# A nanobody interface with a Heimdallarchaeum GIY-YIG nuclease family protein

The starting design was a nanobody (VHH) that laid its three CDRs and part of its framework across the strands and adjoining loops of a GIY-YIG nuclease family protein from Heimdallarchaeum. All structures and outcomes described here were computed, and none was measured. Residues are numbered sequentially along each chain, not by an antibody scheme.

Target sequence: MLFLPIISFSQGLKGSYLLFIQLNKRITINLSKKHFSLEEACYIYVGSAFGAGGLKSRVSHHLLKEKTQRWHIDFLTTSPYSEIVGVVYFIDQKVECYLGKLFSSFSSLEPVFGFGNSDCKANCDSHLYKIVKSK

Starting nanobody: QVQLVESGGGLVQAGGSLRLSCAASGSISSFNFVGWYRQAPGKQREVVATSTNLQPPNYADSVKGRFTISRDNDKNTVDLQMNNLKPEDTADYYCRAKRILPSLSVDDYWGQGTQVTVSS

Target Val85 lay at the center of the site, surrounded by binder Asn32, Phe33, Thr52, Leu54 and Ile100. On one side, CDR2 formed hydrogen bonds with target Glu83 and nearby backbone. On the other, CDR3 covered target Phe20, Phe103 and Ile131 and reached Gln22. Framework residues Tyr37 and Val47 met target Asn24.

## The nonpolar contacts around target Val85

The double replacement L54I and I100A was predicted to impair binding relative to the starting design, which served as the incumbent, the best design so far. Binder Leu54 had rested on target Ile84, Val85 and Gly86, and Ile100 on Phe20 and Val85. The mutant could not be placed with confidence. Altered branching at position 54 or lost nonpolar surface at 100 may have been responsible, and neither replacement was kept.

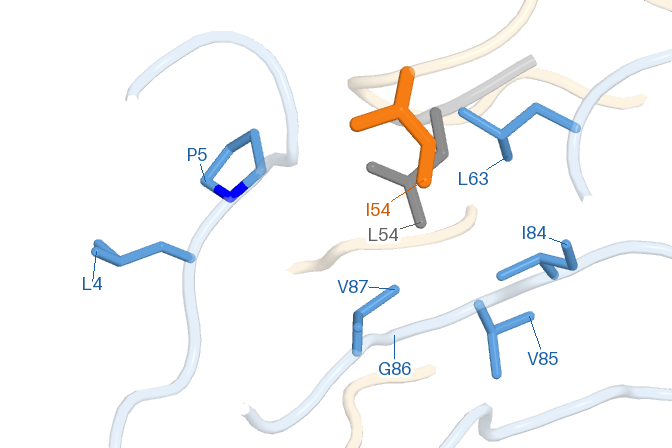
L54I is shown near target Leu63, Ile84, Val85 and Gly86, with the old side chain gray, the new one orange and target residues blue. Dashes in these pictures mark polar contacts in a single prediction; the description keeps to bonds found in a majority of the models.

I100T alone was computed to be unfavorable. Threonine kept the branching of isoleucine but was shorter and carried a hydroxyl, probably a poorer match for target Phe20 and Val85. No reliable pose was available to check this.

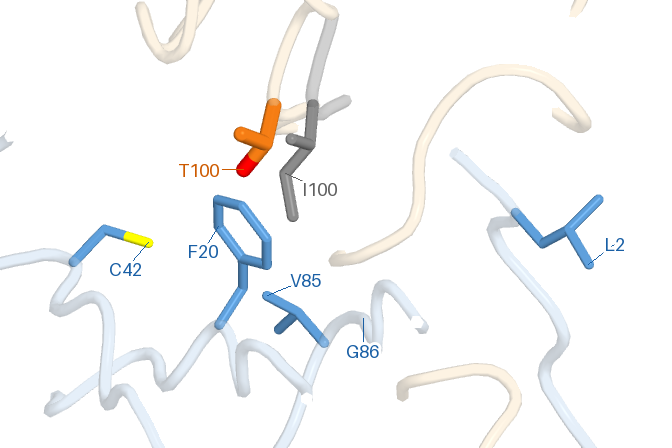
I100T is shown with target Phe20, Cys42, Val85 and Gly86.

## CDR2 and the neighboring loops

Predicted affinity was lower for Q55Y than for the starting design. Binder Gln55 had lain against target Leu63 and hydrogen-bonded to the backbone of Leu63 and Ile84. The mutant's position was uncertain, but tyrosine presumably could not reproduce the donor and acceptor geometry of the amide.

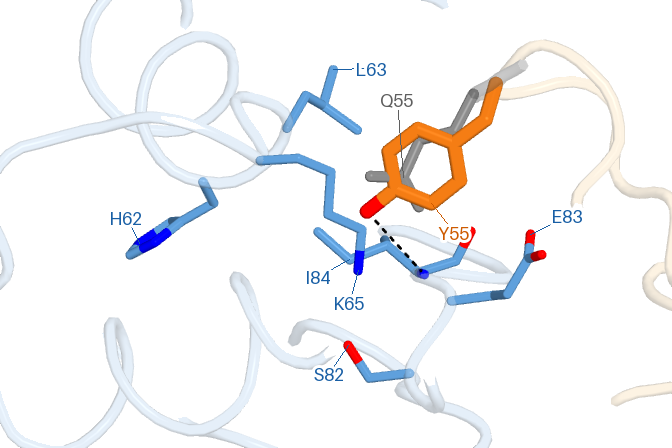
Q55Y is shown with target His62, Leu63, Lys65 and Ile84.

Q55I, at the same position, was predicted to impair binding severely and yielded no dependable pose. An isoleucine side chain cannot form hydrogen bonds, so the result suggested that nonpolar contact with target Leu63 was no substitute for engaging the backbone.

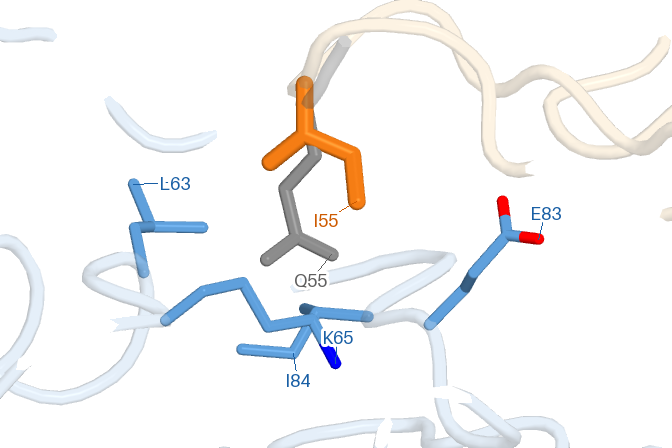
The Q55I mutant is laid onto the incumbent's pose, beside target Leu63, Lys65, Glu83 and Ile84.

Combining Q55D with N58M was computed to be strongly unfavorable. Binder Asn58 had contacted target Glu83 and hydrogen-bonded to the backbone of Pro80, a bond that methionine is ill suited to make. Aspartate at 55 lacked the reach and the donor group of glutamine and added negative charge near Glu83. Either change could have contributed, and the complex was not confidently modelled.

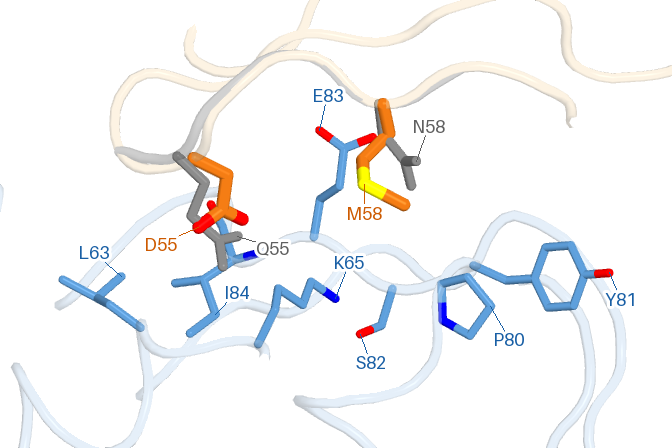
Q55D and N58M are superimposed on the incumbent's pose, with target Leu63, Pro80, Glu83 and Ile84.

The T50Y mutant had lower predicted affinity. The hydroxyl of binder Thr50 had bonded to target Glu83, and tyrosine may have held its own hydroxyl too far out to do the same. Its actual contacts could not be assigned.

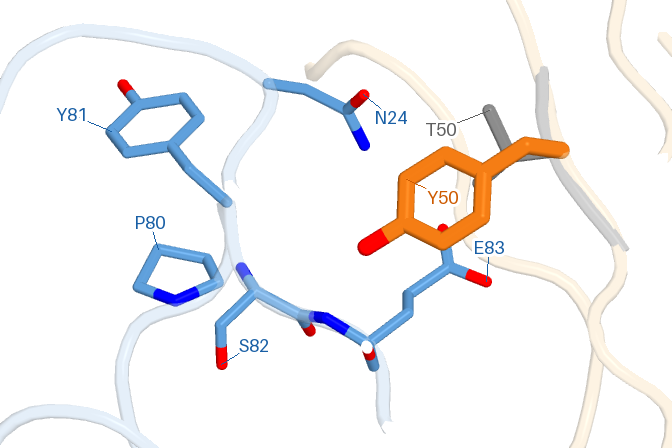
The T50Y mutant is overlaid on the incumbent's pose, near target Asn24, Pro80 and Glu83.

N32F together with I100F was predicted to impair binding. Both original side chains had touched target Val85, and Ile100 had also met Phe20. Aromatic rings might have crowded this area, although the lack of a trustworthy pose left that open.

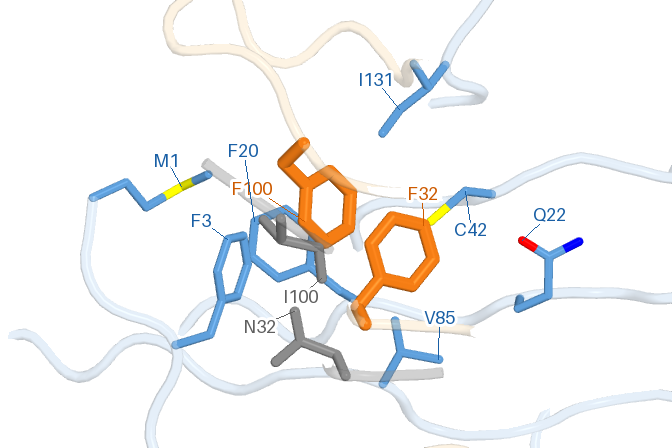
N32F and I100F are shown with target Phe3, Phe20, Gln22 and Val85.

Predicted affinity fell sharply with T52Y and N58M. Binder Thr52 had sat against target Glu83 and Val85, and Asn58 against Glu83 and Pro80, whereas the mutant had no well-defined placement. N58M was shared with an earlier strongly unfavorable pair, but its individual effect was not isolated. The starting design remained the incumbent.

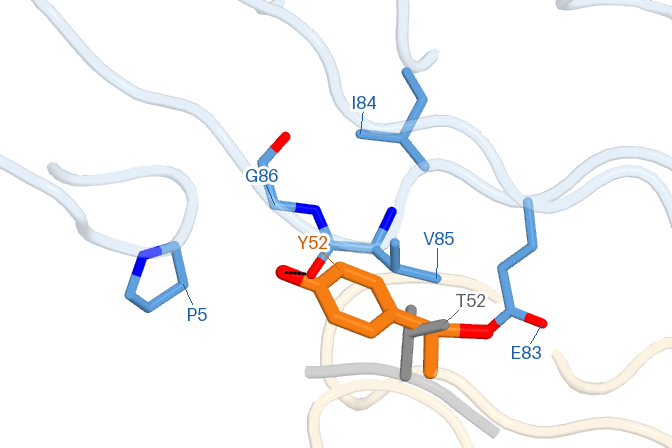
T52Y is shown with target Glu83, Ile84, Val85 and Gly86.

## The rim and center of the site

The pair N53R and R99K was predicted to improve binding, and this mutant became the incumbent. Neither binder position held a persistent contact with the target before or after replacement, so direct contacts did not explain the gain.

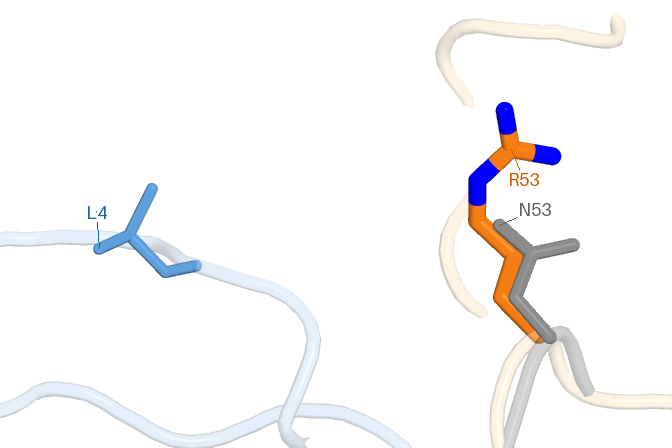
N53R is shown with target Leu4.

F33Y with T52G left predicted affinity essentially unchanged from the new incumbent. Binder Tyr33 kept the contacts of phenylalanine with target Gln22 and Val85, reached Glu83 and hydrogen-bonded to Asn24. Thr52, which in the incumbent touched target Glu83 and Val85 and bonded to the Ile84 backbone, gave way to a glycine whose own backbone bonded to Glu83. Binder Ile100 also lost contact with target Phe3. Gains and losses may have cancelled, and the pair was not adopted.

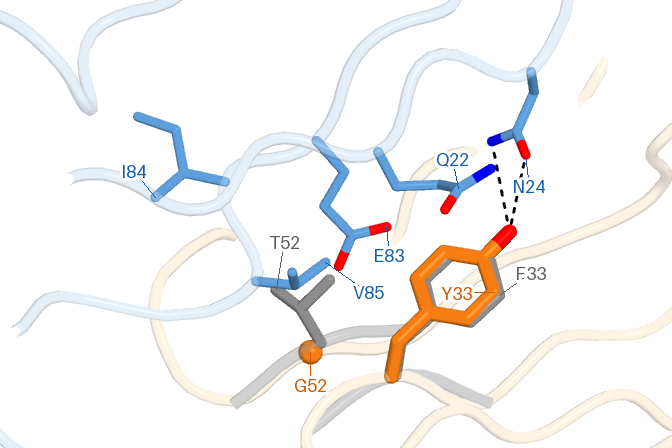
F33Y and T52G are shown with target Gln22, Asn24, Glu83, Ile84 and Val85.

The mutant carrying T52M and Q55I was computed to be highly unfavorable. Both replacements removed side chains that had hydrogen-bonded to the target backbone at Ile84, and no convincing pose emerged. Because Q55I alone had been very costly in the starting design, the result said little about methionine at 52.

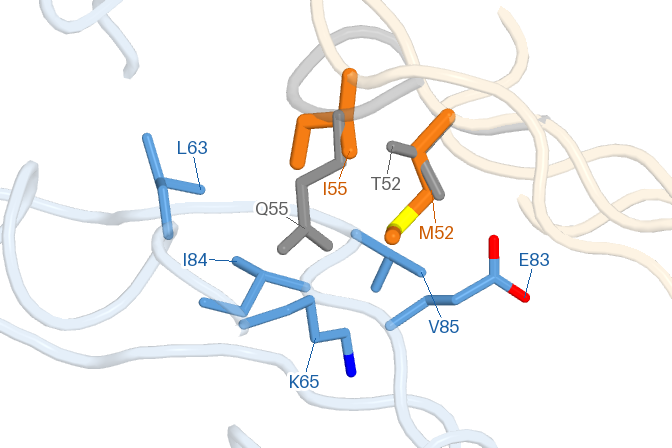
T52M and Q55I are laid onto the incumbent's pose, with target Leu63, Glu83, Ile84 and Val85.

R96D with L101I lowered predicted affinity and was not carried forward. Binder Arg96 had formed a salt bridge with target Glu40, and Leu101 had grazed Phe3, but neither new residue kept a stable contact. Binder Lys98 also lost its hydrogen bond to target Gln22, while Phe33 gained contact with Asn24. Reversing the charge opposite Glu40 was a plausible cause, though it was not tested alone.

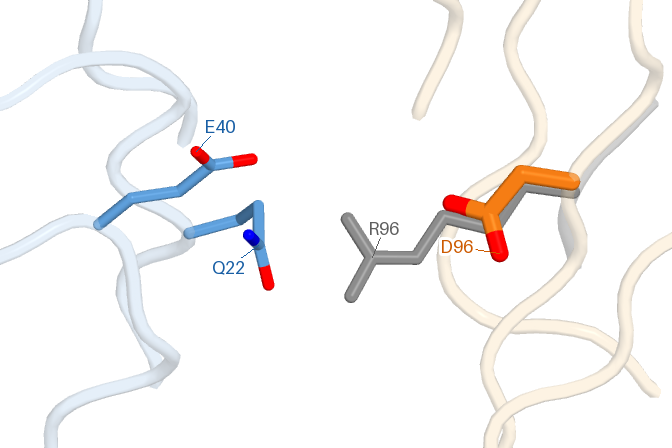
R96D is shown with target Gln22 and Glu40.

## The surface spanning target Gln22 and Glu83

The single replacement K98L was computed to be favorable and joined N53R and R99K in the incumbent. Binder Lys98 had both lain against target Gln22 and hydrogen-bonded to it. Leucine kept only the packing, while elsewhere binder Asn58 gained a hydrogen bond to target Glu83. The lysine's bond was apparently dispensable, perhaps because leucine covered Gln22 without the cost of partly burying a charge.

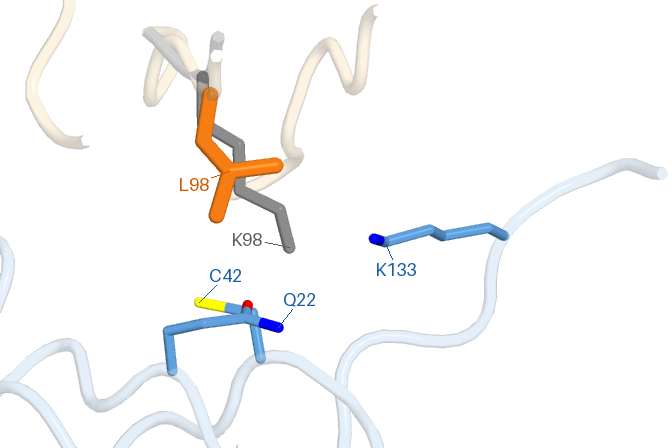
K98L is shown with target Gln22, Cys42 and Lys133.

Against this incumbent, F33L with L98R gave much lower predicted affinity. Binder Phe33 had spanned target Gln22, Asn24, Glu83 and Val85, with Leu98 also on Gln22. The mutant, which could not be positioned reliably, lacked the ring and restored a charge at 98, and either change may have disturbed that packing.

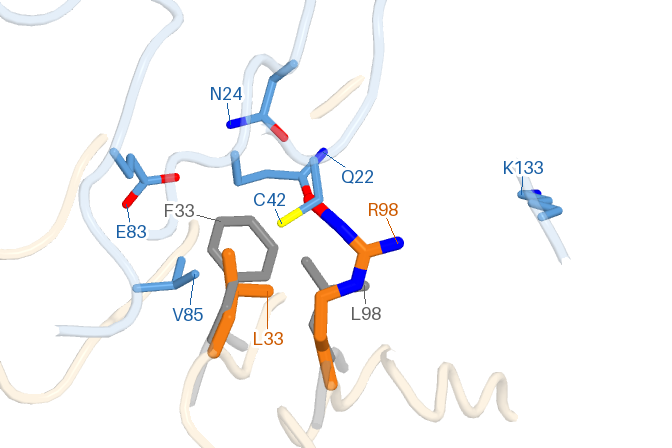
F33L and L98R are shown with target Gln22, Asn24, Glu83, Val85 and Lys133.

F33I by itself was predicted to impair binding, so Phe33 was retained. Isoleucine still met target Gln22 and Val85 but no longer reached Asn24 or Glu83. In addition, binder Asn58 lost its bond to target Glu83, Leu98 its contact with Gln22, and Ile100 its contact with Val85. The broad aromatic ring thus appeared to help seat the surrounding residues.

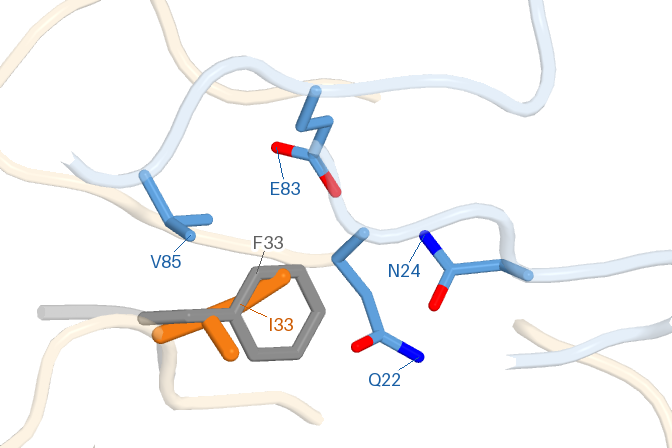
F33I is shown with target Gln22, Asn24, Glu83 and Val85.

With I28V and T52K, predicted affinity was higher, and both replacements were kept. Binder Thr52 had only brushed target Glu83, Ile84 and Val85 in the incumbent, whereas Lys52 formed a salt bridge with Glu83. Position 28 made no lasting contact in either form. Nearby, binder Gln55, Ile100 and Leu104 gained packing against target Ile84, Gly86 and Leu18, respectively. Binder Asn32 lost a hydrogen bond to the Val85 backbone, and Phe33 and Leu54 lost contact with target Gln22 and Ile84, respectively. The salt bridge was the likeliest source of the gain, but a contribution from I28V could not be excluded.

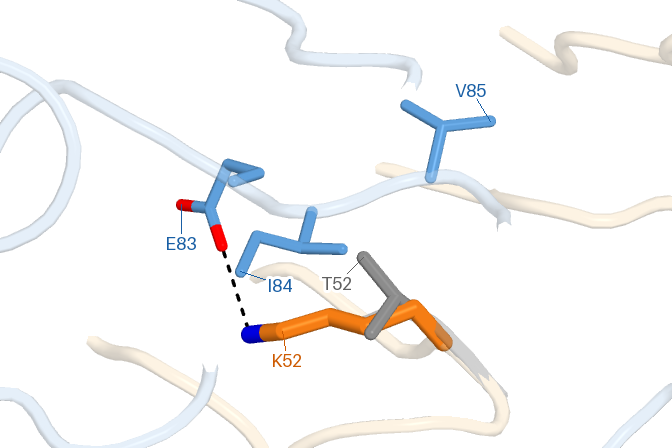
T52K is shown with target Glu83, Ile84 and Val85.

## The interface as a whole

The best design overall carried I28V, T52K, N53R, K98L and R99K. Its predicted affinity was much higher than that of the starting design, and its interface was modelled with confidence.

Final nanobody: QVQLVESGGGLVQAGGSLRLSCAASGSVSSFNFVGWYRQAPGKQREVVATSKRLQPPNYADSVKGRFTISRDNDKNTVDLQMNNLKPEDTADYYCRALKILPSLSVDDYWGQGTQVTVSS

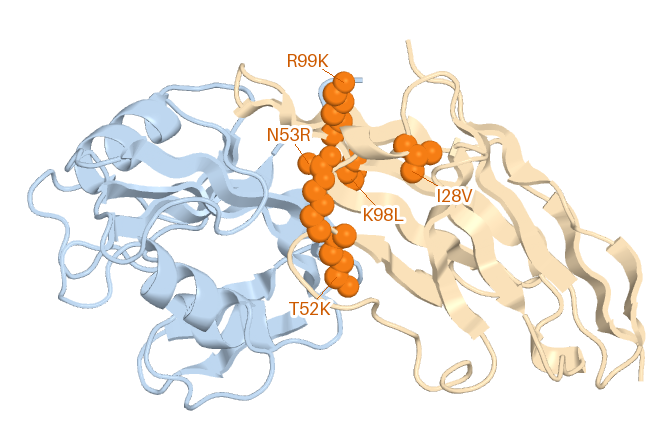
The whole final complex is shown with the target pale blue, the binder pale orange and the side chains that differ from the start as orange spheres.

The predictions favored nonpolar coverage of the target strands bearing Phe20, Gln22 and Val85. On the binder, this meant an aromatic ring at 33, leucine rather than lysine at 98, and isoleucine at 100, with Leu104 and Val106 extending the coverage around target Phe20 and Leu54 meeting Leu63 and Gly86.

Around that core, they favored well-matched polar groups: glutamine at 55 for the target backbone at Leu63 and Ile84, and Thr50, Asn58 and a positively charged Lys52 for target Glu83. Arginine at 96 appeared worth preserving near target Glu40, although their salt bridge was not among the final contacts, which included one between binder Asp108 and target Lys133.

The predictions argued most clearly against exchanging Gln55 for isoleucine or tyrosine, and against tyrosine at 50, threonine at 100 and isoleucine at 33. Methionine at 58, aspartate at 96, arginine at 98 and phenylalanine at 32 and 100 were disfavored only as members of pairs, so the case for avoiding each was less certain.